# Side-chain replacements in a nanobody directed at a prephenate/arogenate dehydrogenase domain

The starting design was a 126-residue nanobody, modelled with its CDR3 loop lying along an exposed β-strand of the target, a prephenate/arogenate dehydrogenase domain-containing protein from *Philodulcilactobacillus myokoensis*. All structures and binding effects described here were computed, and none was measured. Numbering is sequential along each chain, with no antibody scheme applied.

Target sequence: MNQHLIDQSMTFQKASQIADIIILAGPVNVILRQIHVLSNLKLKSNVLITDVGSTKTSILKQSKQLTEQGIHFLGGHPMAGSQKSGSKAGWVNLFNHTTYFLVRSNATIKQIKLFKSLLDNHHIHFVFVSAFKHDQMVGYISHLPHALAFSLVHLMDQKLHGELKQIQVGGGLLSTTRIAAADPTMWSNIFMNNKNDLIKQIDDFQKQLNDLKMILQKQNPKQIKQYLEQSQNIRQRMDWRKS

Starting nanobody: QVQLVESGGGLVQAGGSLRLSCAVSGRTFSDFSVGWFRQAPGKEREFVATISWRGGYTLYADSVKGRFTISRDTAKNMVFLQMNSLKIEDTALYYCAVNDIDVIDGEIYPEDYDYWGQGTQVTVSS

Predicted complex (target, then binder):
Amino acid sequence: MNQHLIDQSMTFQKASQIADIIILAGPVNVILRQIHVLSNLKLKSNVLITDVGSTKTSILKQSKQLTEQGIHFLGGHPMAGSQKSGSKAGWVNLFNHTTYFLVRSNATIKQIKLFKSLLDNHHIHFVFVSAFKHDQMVGYISHLPHALAFSLVHLMDQKLHGELKQIQVGGGLLSTTRIAAADPTMWSNIFMNNKNDLIKQIDDFQKQLNDLKMILQKQNPKQIKQYLEQSQNIRQRMDWRKS
Amino acid sequence: QVQLVESGGGLVQAGGSLRLSCAVSGRTFSDFSVGWFRQAPGKEREFVATISWRGGYTLYADSVKGRFTISRDTAKNMVFLQMNSLKIEDTALYYCAVNDIDVIDGEIYPEDYDYWGQGTQVTVSS
Repeated sequence: MNQHLIDQSMTFQKASQIADIIILAGPVNVILRQIHVLSNLKLKSNVLITDVGSTKTSILKQSKQLTEQGIHFLGGHPMAGSQKSGSKAGWVNLFNHTTYFLVRSNATIKQIKLFKSLLDNHHIHFVFVSAFKHDQMVGYISHLPHALAFSLVHLMDQKLHGELKQIQVGGGLLSTTRIAAADPTMWSNIFMNNKNDLIKQIDDFQKQLNDLKMILQKQNPKQIKQYLEQSQNIRQRMDWRKS
Repeated sequence: QVQLVESGGGLVQAGGSLRLSCAVSGRTFSDFSVGWFRQAPGKEREFVATISWRGGYTLYADSVKGRFTISRDTAKNMVFLQMNSLKIEDTALYYCAVNDIDVIDGEIYPEDYDYWGQGTQVTVSS
């Protein structure tokens, strides 16, 4: 079995024509352009094309340019799941201890097993998922929390008129907004590539906040405590599932 | 090696209930899924239900949604299929099978499953 990975000494076009597996990395818009270029090349008849993009719906839609020609595509998204990455070896494998989402598309089981064999030395959790479900899930797990953190920082700046430097020391605001320091270029691209899910999920969160506000307006301490206890119980179960 | 043993099949009247069990042995990792498939005489093997071992995510064929429930007991290494409101067309040989790749959703392909049990017969009478 001959496997060819693209190296820097070859042009993308030349390397793509002799490779058995092509892995597209980078921002989603770069992956979309690379799919378009590959769709116009004569590739090996059994090539597998896959990606590592952070959203799947647009990439799987674009991949129809490949799959409608009979070129095999497998959507992919490795999510970092590092536990203690501070061992002296550090990251021994780039995808070690990660959940690796797979969107099947037209990839064969033989191609998928070959792809796994290139990566599967360190208990990578491979999971089949649809592109739609993937983007919905990462929207709730990652995109919405970032949107909320960015929005909370904007609100606090508006209402505290510069006092944030004195208030942020060692508090709940610091922990809840830690991810608002994330790269704006990267996150604007992520938000735009999943905007329909994110907009709906913001609507869902607004409804959840309205429920809490209505409980507060009723001034019933037992209802307030019950709402918070339900949240606490749910959150504690998330800690159990991280093992 | 991975071994799968089904039990709980039998004869049941239409409208009745039956619970199938699958004992899963030989697995050392929790990153797999277990599926139930069935094959009626003269027909191809078809998907019934699947459950992710670690996360407990379930999928069902449209023909059994609302009537069948898949579950697992990770401490006992068991998977169950509770079948309610049984119909004559549910008559089939029922297999449990293991996919070494976990599943949350999407299309379920029998060729993805490497390990199969011998099957247990379910017969629904009028």

In CDR3, Asp102 and Ile104 formed backbone hydrogen bonds to the target strand at Phe126 and Phe128, while Ile101 and Val103 packed against Phe128. Further along the loop, Asp112 and Asp114 made salt bridges with target Arg104 and Lys113. In CDR1, Phe29 rested on target His123 and Asp31 on target His125.

## F29Y and D105E

With F29Y and D105E, the predicted complex stayed about as stable as before, and the starting design remained the running best. Phe29 had packed against target His123, whereas the tyrosine only grazed His122. Glu105 lost the aspartate's packing on target Val129 but still hydrogen-bonded to Ser130, touched Lys133 and added a backbone bond to Phe128. Retaining aromatic and acidic character may explain the tolerance.

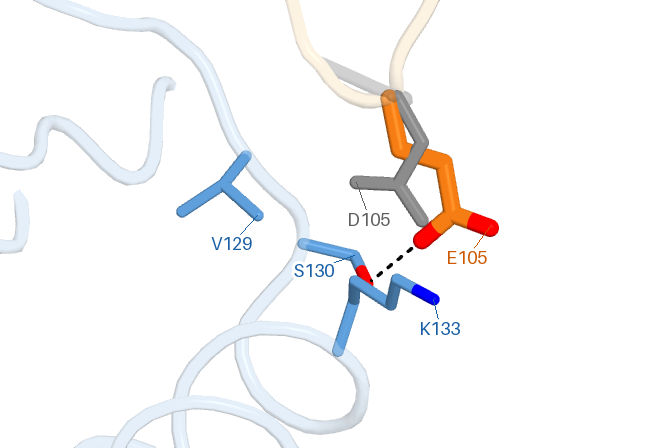
D105E beside target Val129, Ser130 and Lys133, with the old side chain gray, the new one orange and target residues blue. Throughout, dashed lines are the polar contacts of just the one model drawn; some don't hold up in repeat predictions, and the text doesn't count them.

## I101L and Y109F

The mutant carrying I101L and Y109F had greatly diminished predicted binding and was discarded. Leu101 still touched target Lys116 and Phe128 but no longer Phe126, and Phe109 lay on target Arg104 as the tyrosine had. The binder's Asp102 also lost its backbone bond to Phe126, and Ile104 its contact with Met137. Moving the side-chain branch at position 101 may have disturbed the strand pairing, although the missing tyrosine hydroxyl could have contributed.

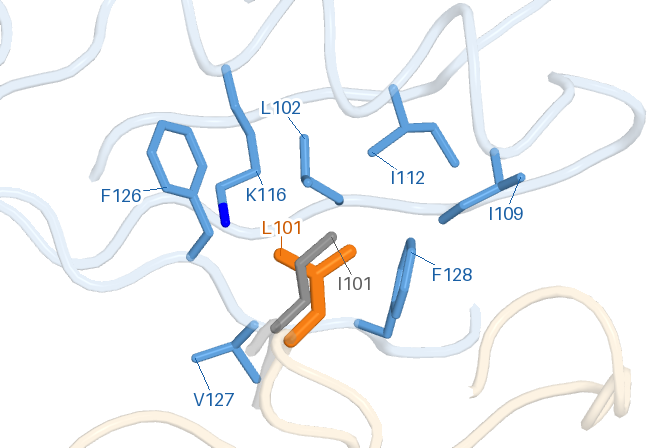
I101L among target Ile112, Lys116, Phe126 and Phe128.

## I101Q and D112Y

Predicted affinity after I101Q and D112Y was sharply reduced, and neither replacement was kept. The mutant could not be placed reliably on the target, so its contacts were unknown. Plausibly, a polar amide suited the site between target Phe126 and Phe128 poorly, while tyrosine could not replace the charge pairing with Arg104.

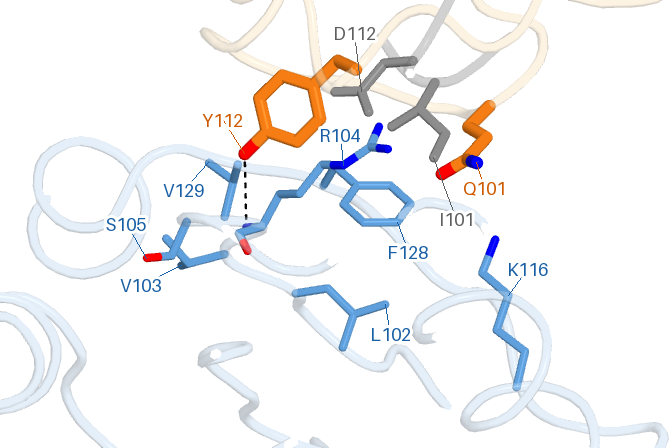
I101Q and D112Y, shown with target Arg104, Lys116 and Phe128.

## R54L and V103L

Owing to R54L and V103L, the modelled complex weakened, leaving the running best unchanged. In CDR2, Arg54 had only brushed target His125 and Ser243, and the leucine found no stable partner. Leu103 packed on target Phe128 just as valine had. These contacts did little to explain the decline, though leucine generally favors an extended backbone less than valine does.

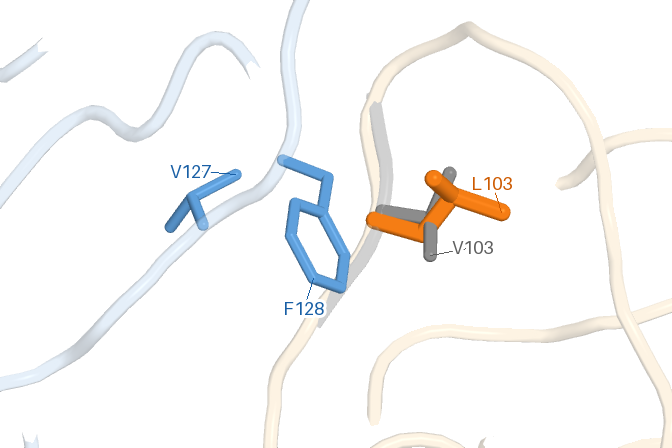
V103L next to target Val127 and Phe128.

## D31G and V103I

The D31G and V103I mutant showed enhanced predicted binding and became the running best. Gly31 gave up most of the aspartate's contact with target His125, and the binder's Arg54 now packed against that histidine. Ile103 stayed on target Phe128, while Ile101 gained a contact with Val127. Isoleucine adds nonpolar surface yet keeps the β-branch that leucine lacks, which may have suited the strand. Glycine could equally have helped by making room around His125.

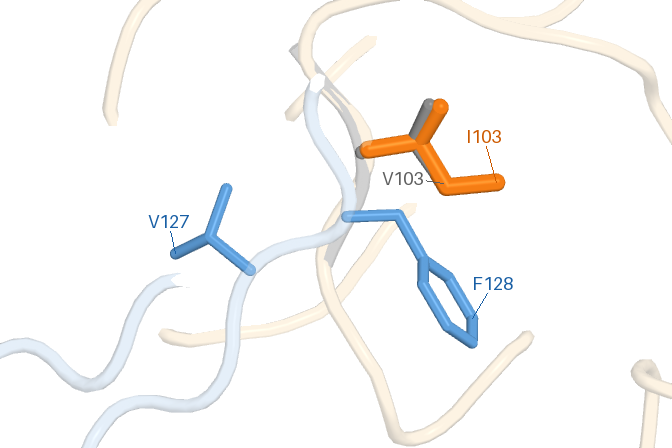
V103I next to target Val127 and Phe128.

## E111Q and D114Y

After E111Q and D114Y, computed affinity fell steeply, and both were rejected. Position 111 only skimmed target Ile109 before and after. Tyr114 traded the salt bridge with target Lys113 for packing on Lys113 and Ile109. New bonds from the binder's Ser30 to the Ile124 backbone and from Asp100 to Lys116 did not compensate. Removing two negative charges near a basic surface, or inserting a bulky ring, may have been responsible.

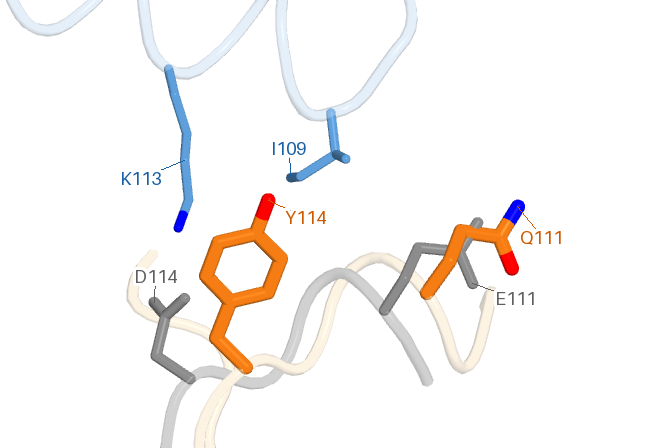
D114Y and E111Q facing target Ile109 and Lys113.

## G31S and D112N

G31S and D112N together left the predicted complex much weaker and were not retained. Ser31 touched target His125 more than glycine had. Asn112 still packed on target Ile109 but, being uncharged, lost the salt bridge with Arg104. Gains elsewhere, including an Asp100 bridge to target Lys116, were insufficient. Because asparagine nearly matches aspartate in shape, the lost charge was a likely cause, though the serine could not be excluded.

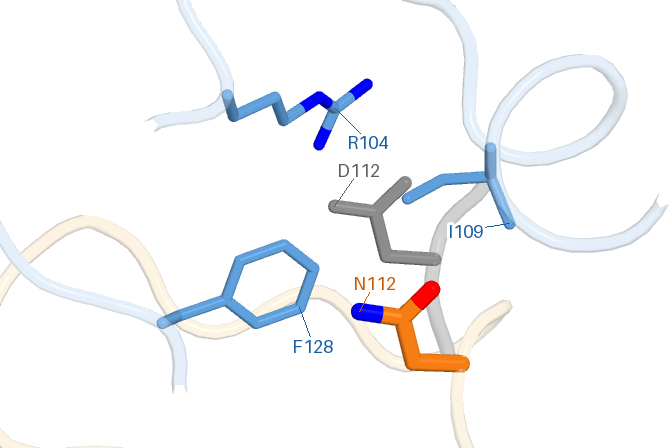
D112N with target Arg104, Ile109 and Phe128.

## D100N and Y109G

In the D100N and Y109G mutant, modelled binding was heavily diminished, so the running best stood. Position 100 remained at the fringe of target Lys116. Glycine removed the ring that had covered target Arg104, and the binder's Asp112 lost its packing on Ile109. The tyrosine may therefore have both held the arginine and braced this part of CDR3, although another negative charge was lost too.

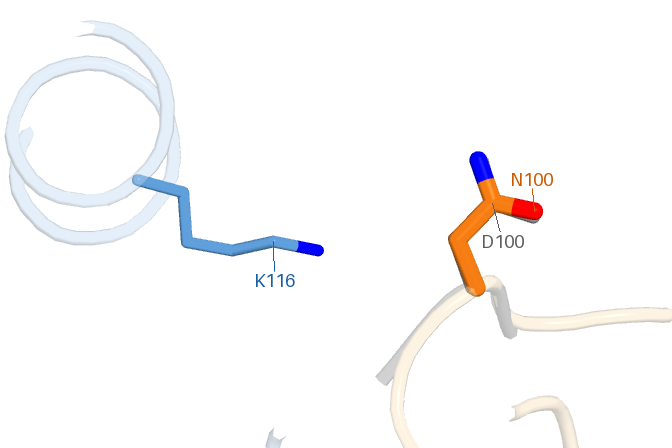
D100N near target Lys116.

## R54T and D112V

Affinity after R54T and D112V was predicted to be far lower, and the pair was dropped. Arg54 had packed on and hydrogen-bonded to target His125, whereas the shorter threonine made only glancing contacts with it, Asn93 and Leu94. Val112 packed on target Ile109 and Phe128 but could not form the bridge to Arg104. The added nonpolar contact apparently did not repay the two lost polar interactions.

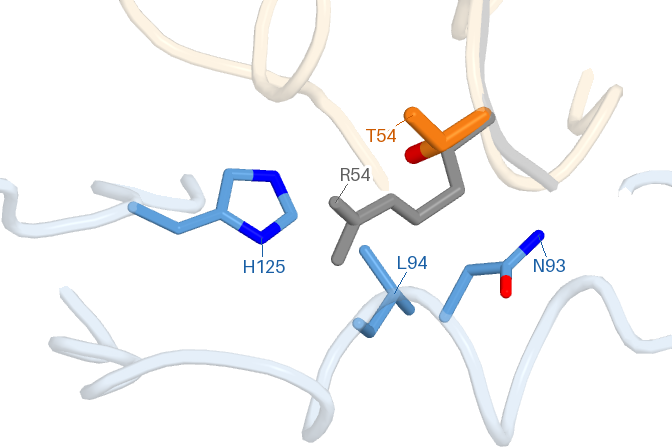
R54T near target Asn93, Leu94 and His125, with the old binder laid onto the new pose.

## G55L and Y57F

Owing to G55L and Y57F, the computed complex strengthened, and this mutant became the running best, with D31G and V103I still in place. Gly55 in CDR2 had made no lasting contact, but leucine reached target His125. Position 57 stayed peripheral, its light touch shifting from target Met137 to Lys133. Extra nonpolar cover for the histidine ring was the more evident explanation, though neither replacement was tested alone.

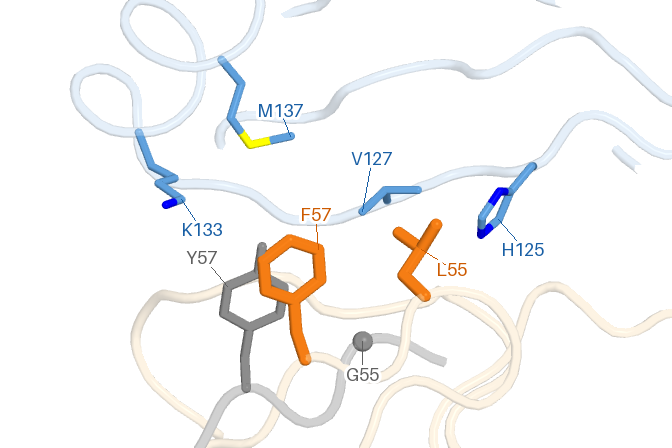
G55L and Y57F with target His125, Val127, Lys133 and Met137.

## F29W and D114A

The mutant with F29W and D114A largely preserved predicted binding and did not displace the running best. Phe29 had by then been touching both target His123 and His125, and tryptophan kept only the latter. Ala114 lost the Lys113 salt bridge and left the interface. Unless the tryptophan masked a penalty, that bridge was dispensable, suggesting that the earlier decline with D114Y arose from bulk or from the accompanying E111Q.

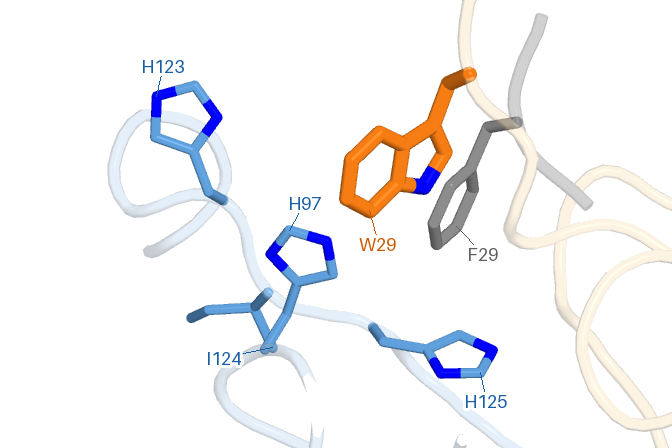
F29W among target His97, His123, Ile124 and His125.

## F29N and I101V

Following F29N and I101V, expected affinity was greatly reduced, and neither was carried forward. Asn29 lost both target histidines, consistent with a need for a large ring there. Val101 retained all the isoleucine's partners, target Lys116, Phe126, Val127 and Phe128, but with one carbon fewer it may have filled the site less well.

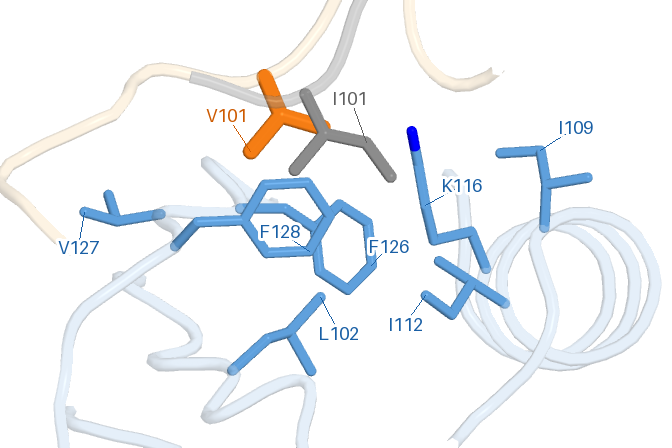
I101V among target Lys116, Phe126, Val127 and Phe128.

## L55T and D102S

With L55T and D102S, the modelled complex weakened severely, and the running best was retained. Thr55 no longer reached target His125. Ser102 kept the backbone pairing and the Val127 contact but lost the aspartate's hydrogen bond and packing with His125. The binder's Phe29 also left that histidine, and Asp112 lost target Ile109, although Asp100 gained a bridge to Lys116. Strand pairing alone seemed inadequate once His125 had lost so many partners.

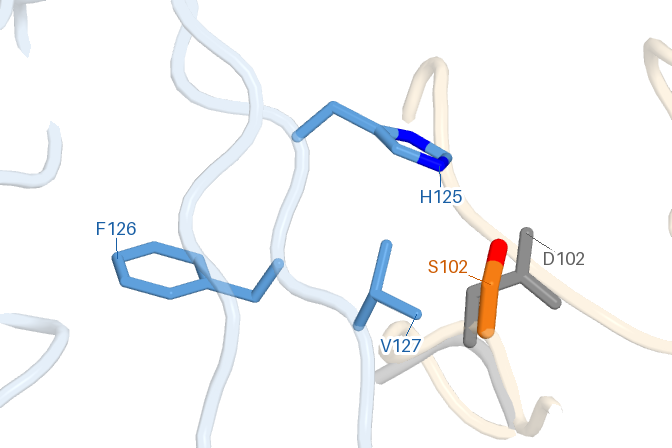
D102S alongside target His125, Phe126 and Val127.

## D100Y and D105T

The D100Y and D105T mutant had diminished predicted binding and was set aside. Tyr100, like aspartate, scarcely met target Lys116. Thr105 kept a hydrogen bond to the backbone of target Ser130 and its packing on Lys133, but lost the serine's side chain as a partner. Since glutamate had been tolerated here, a carboxylate may be preferred, though the change at position 100 could also have been costly.

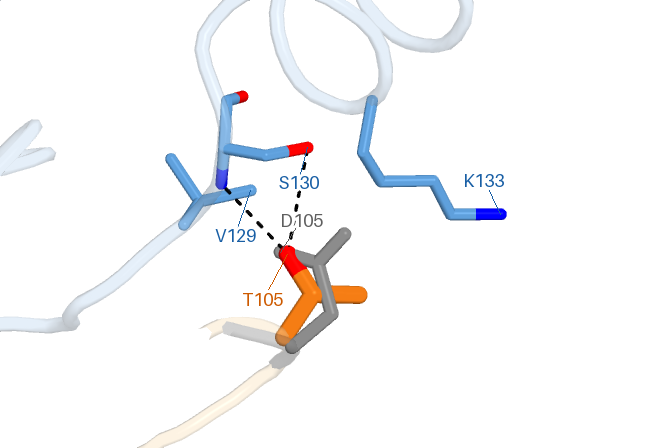
D105T beside target Val129, Ser130 and Lys133.

## The final design and the target's preferences

The best design overall carried D31G, G55L, Y57F and V103I. It was predicted to bind far better than the start, through a confidently modelled interface.

Final nanobody: QVQLVESGGGLVQAGGSLRLSCAVSGRTFSGFSVGWFRQAPGKEREFVATISWRLGFTLYADSVKGRFTISRDTAKNMVFLQMNSLKIEDTALYYCAVNDIDIIDGEIYPEDYDYWGQGTQVTVSS

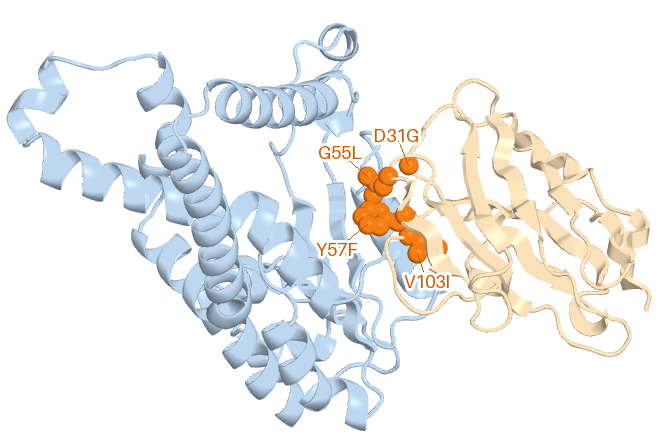
The final complex, with the target pale blue, the binder pale orange and side chains differing from the start as orange spheres.

Because replacements were always paired, preferences at single positions remained inferences. The predictions favored a CDR3 that paired its backbone with target Phe126 and Phe128 and presented isoleucine at binder positions 101, 103 and 104, the last never having been varied. They also favored surrounding target His125 with Asp102, Arg54, Leu55 and an aromatic residue at position 29, with glycine at 31. Target Arg104 was best served by both the charge of Asp112 and the ring of Tyr109, and target Ser130 and Lys133 by an acidic residue at 105.

The changes to avoid, on these predictions, were reshaping or shrinking Ile101, neutralizing Asp112, replacing Tyr109 and stripping partners from target His125. The bridge to target Lys113 appeared optional, but a bulky residue at binder position 114 was not favored.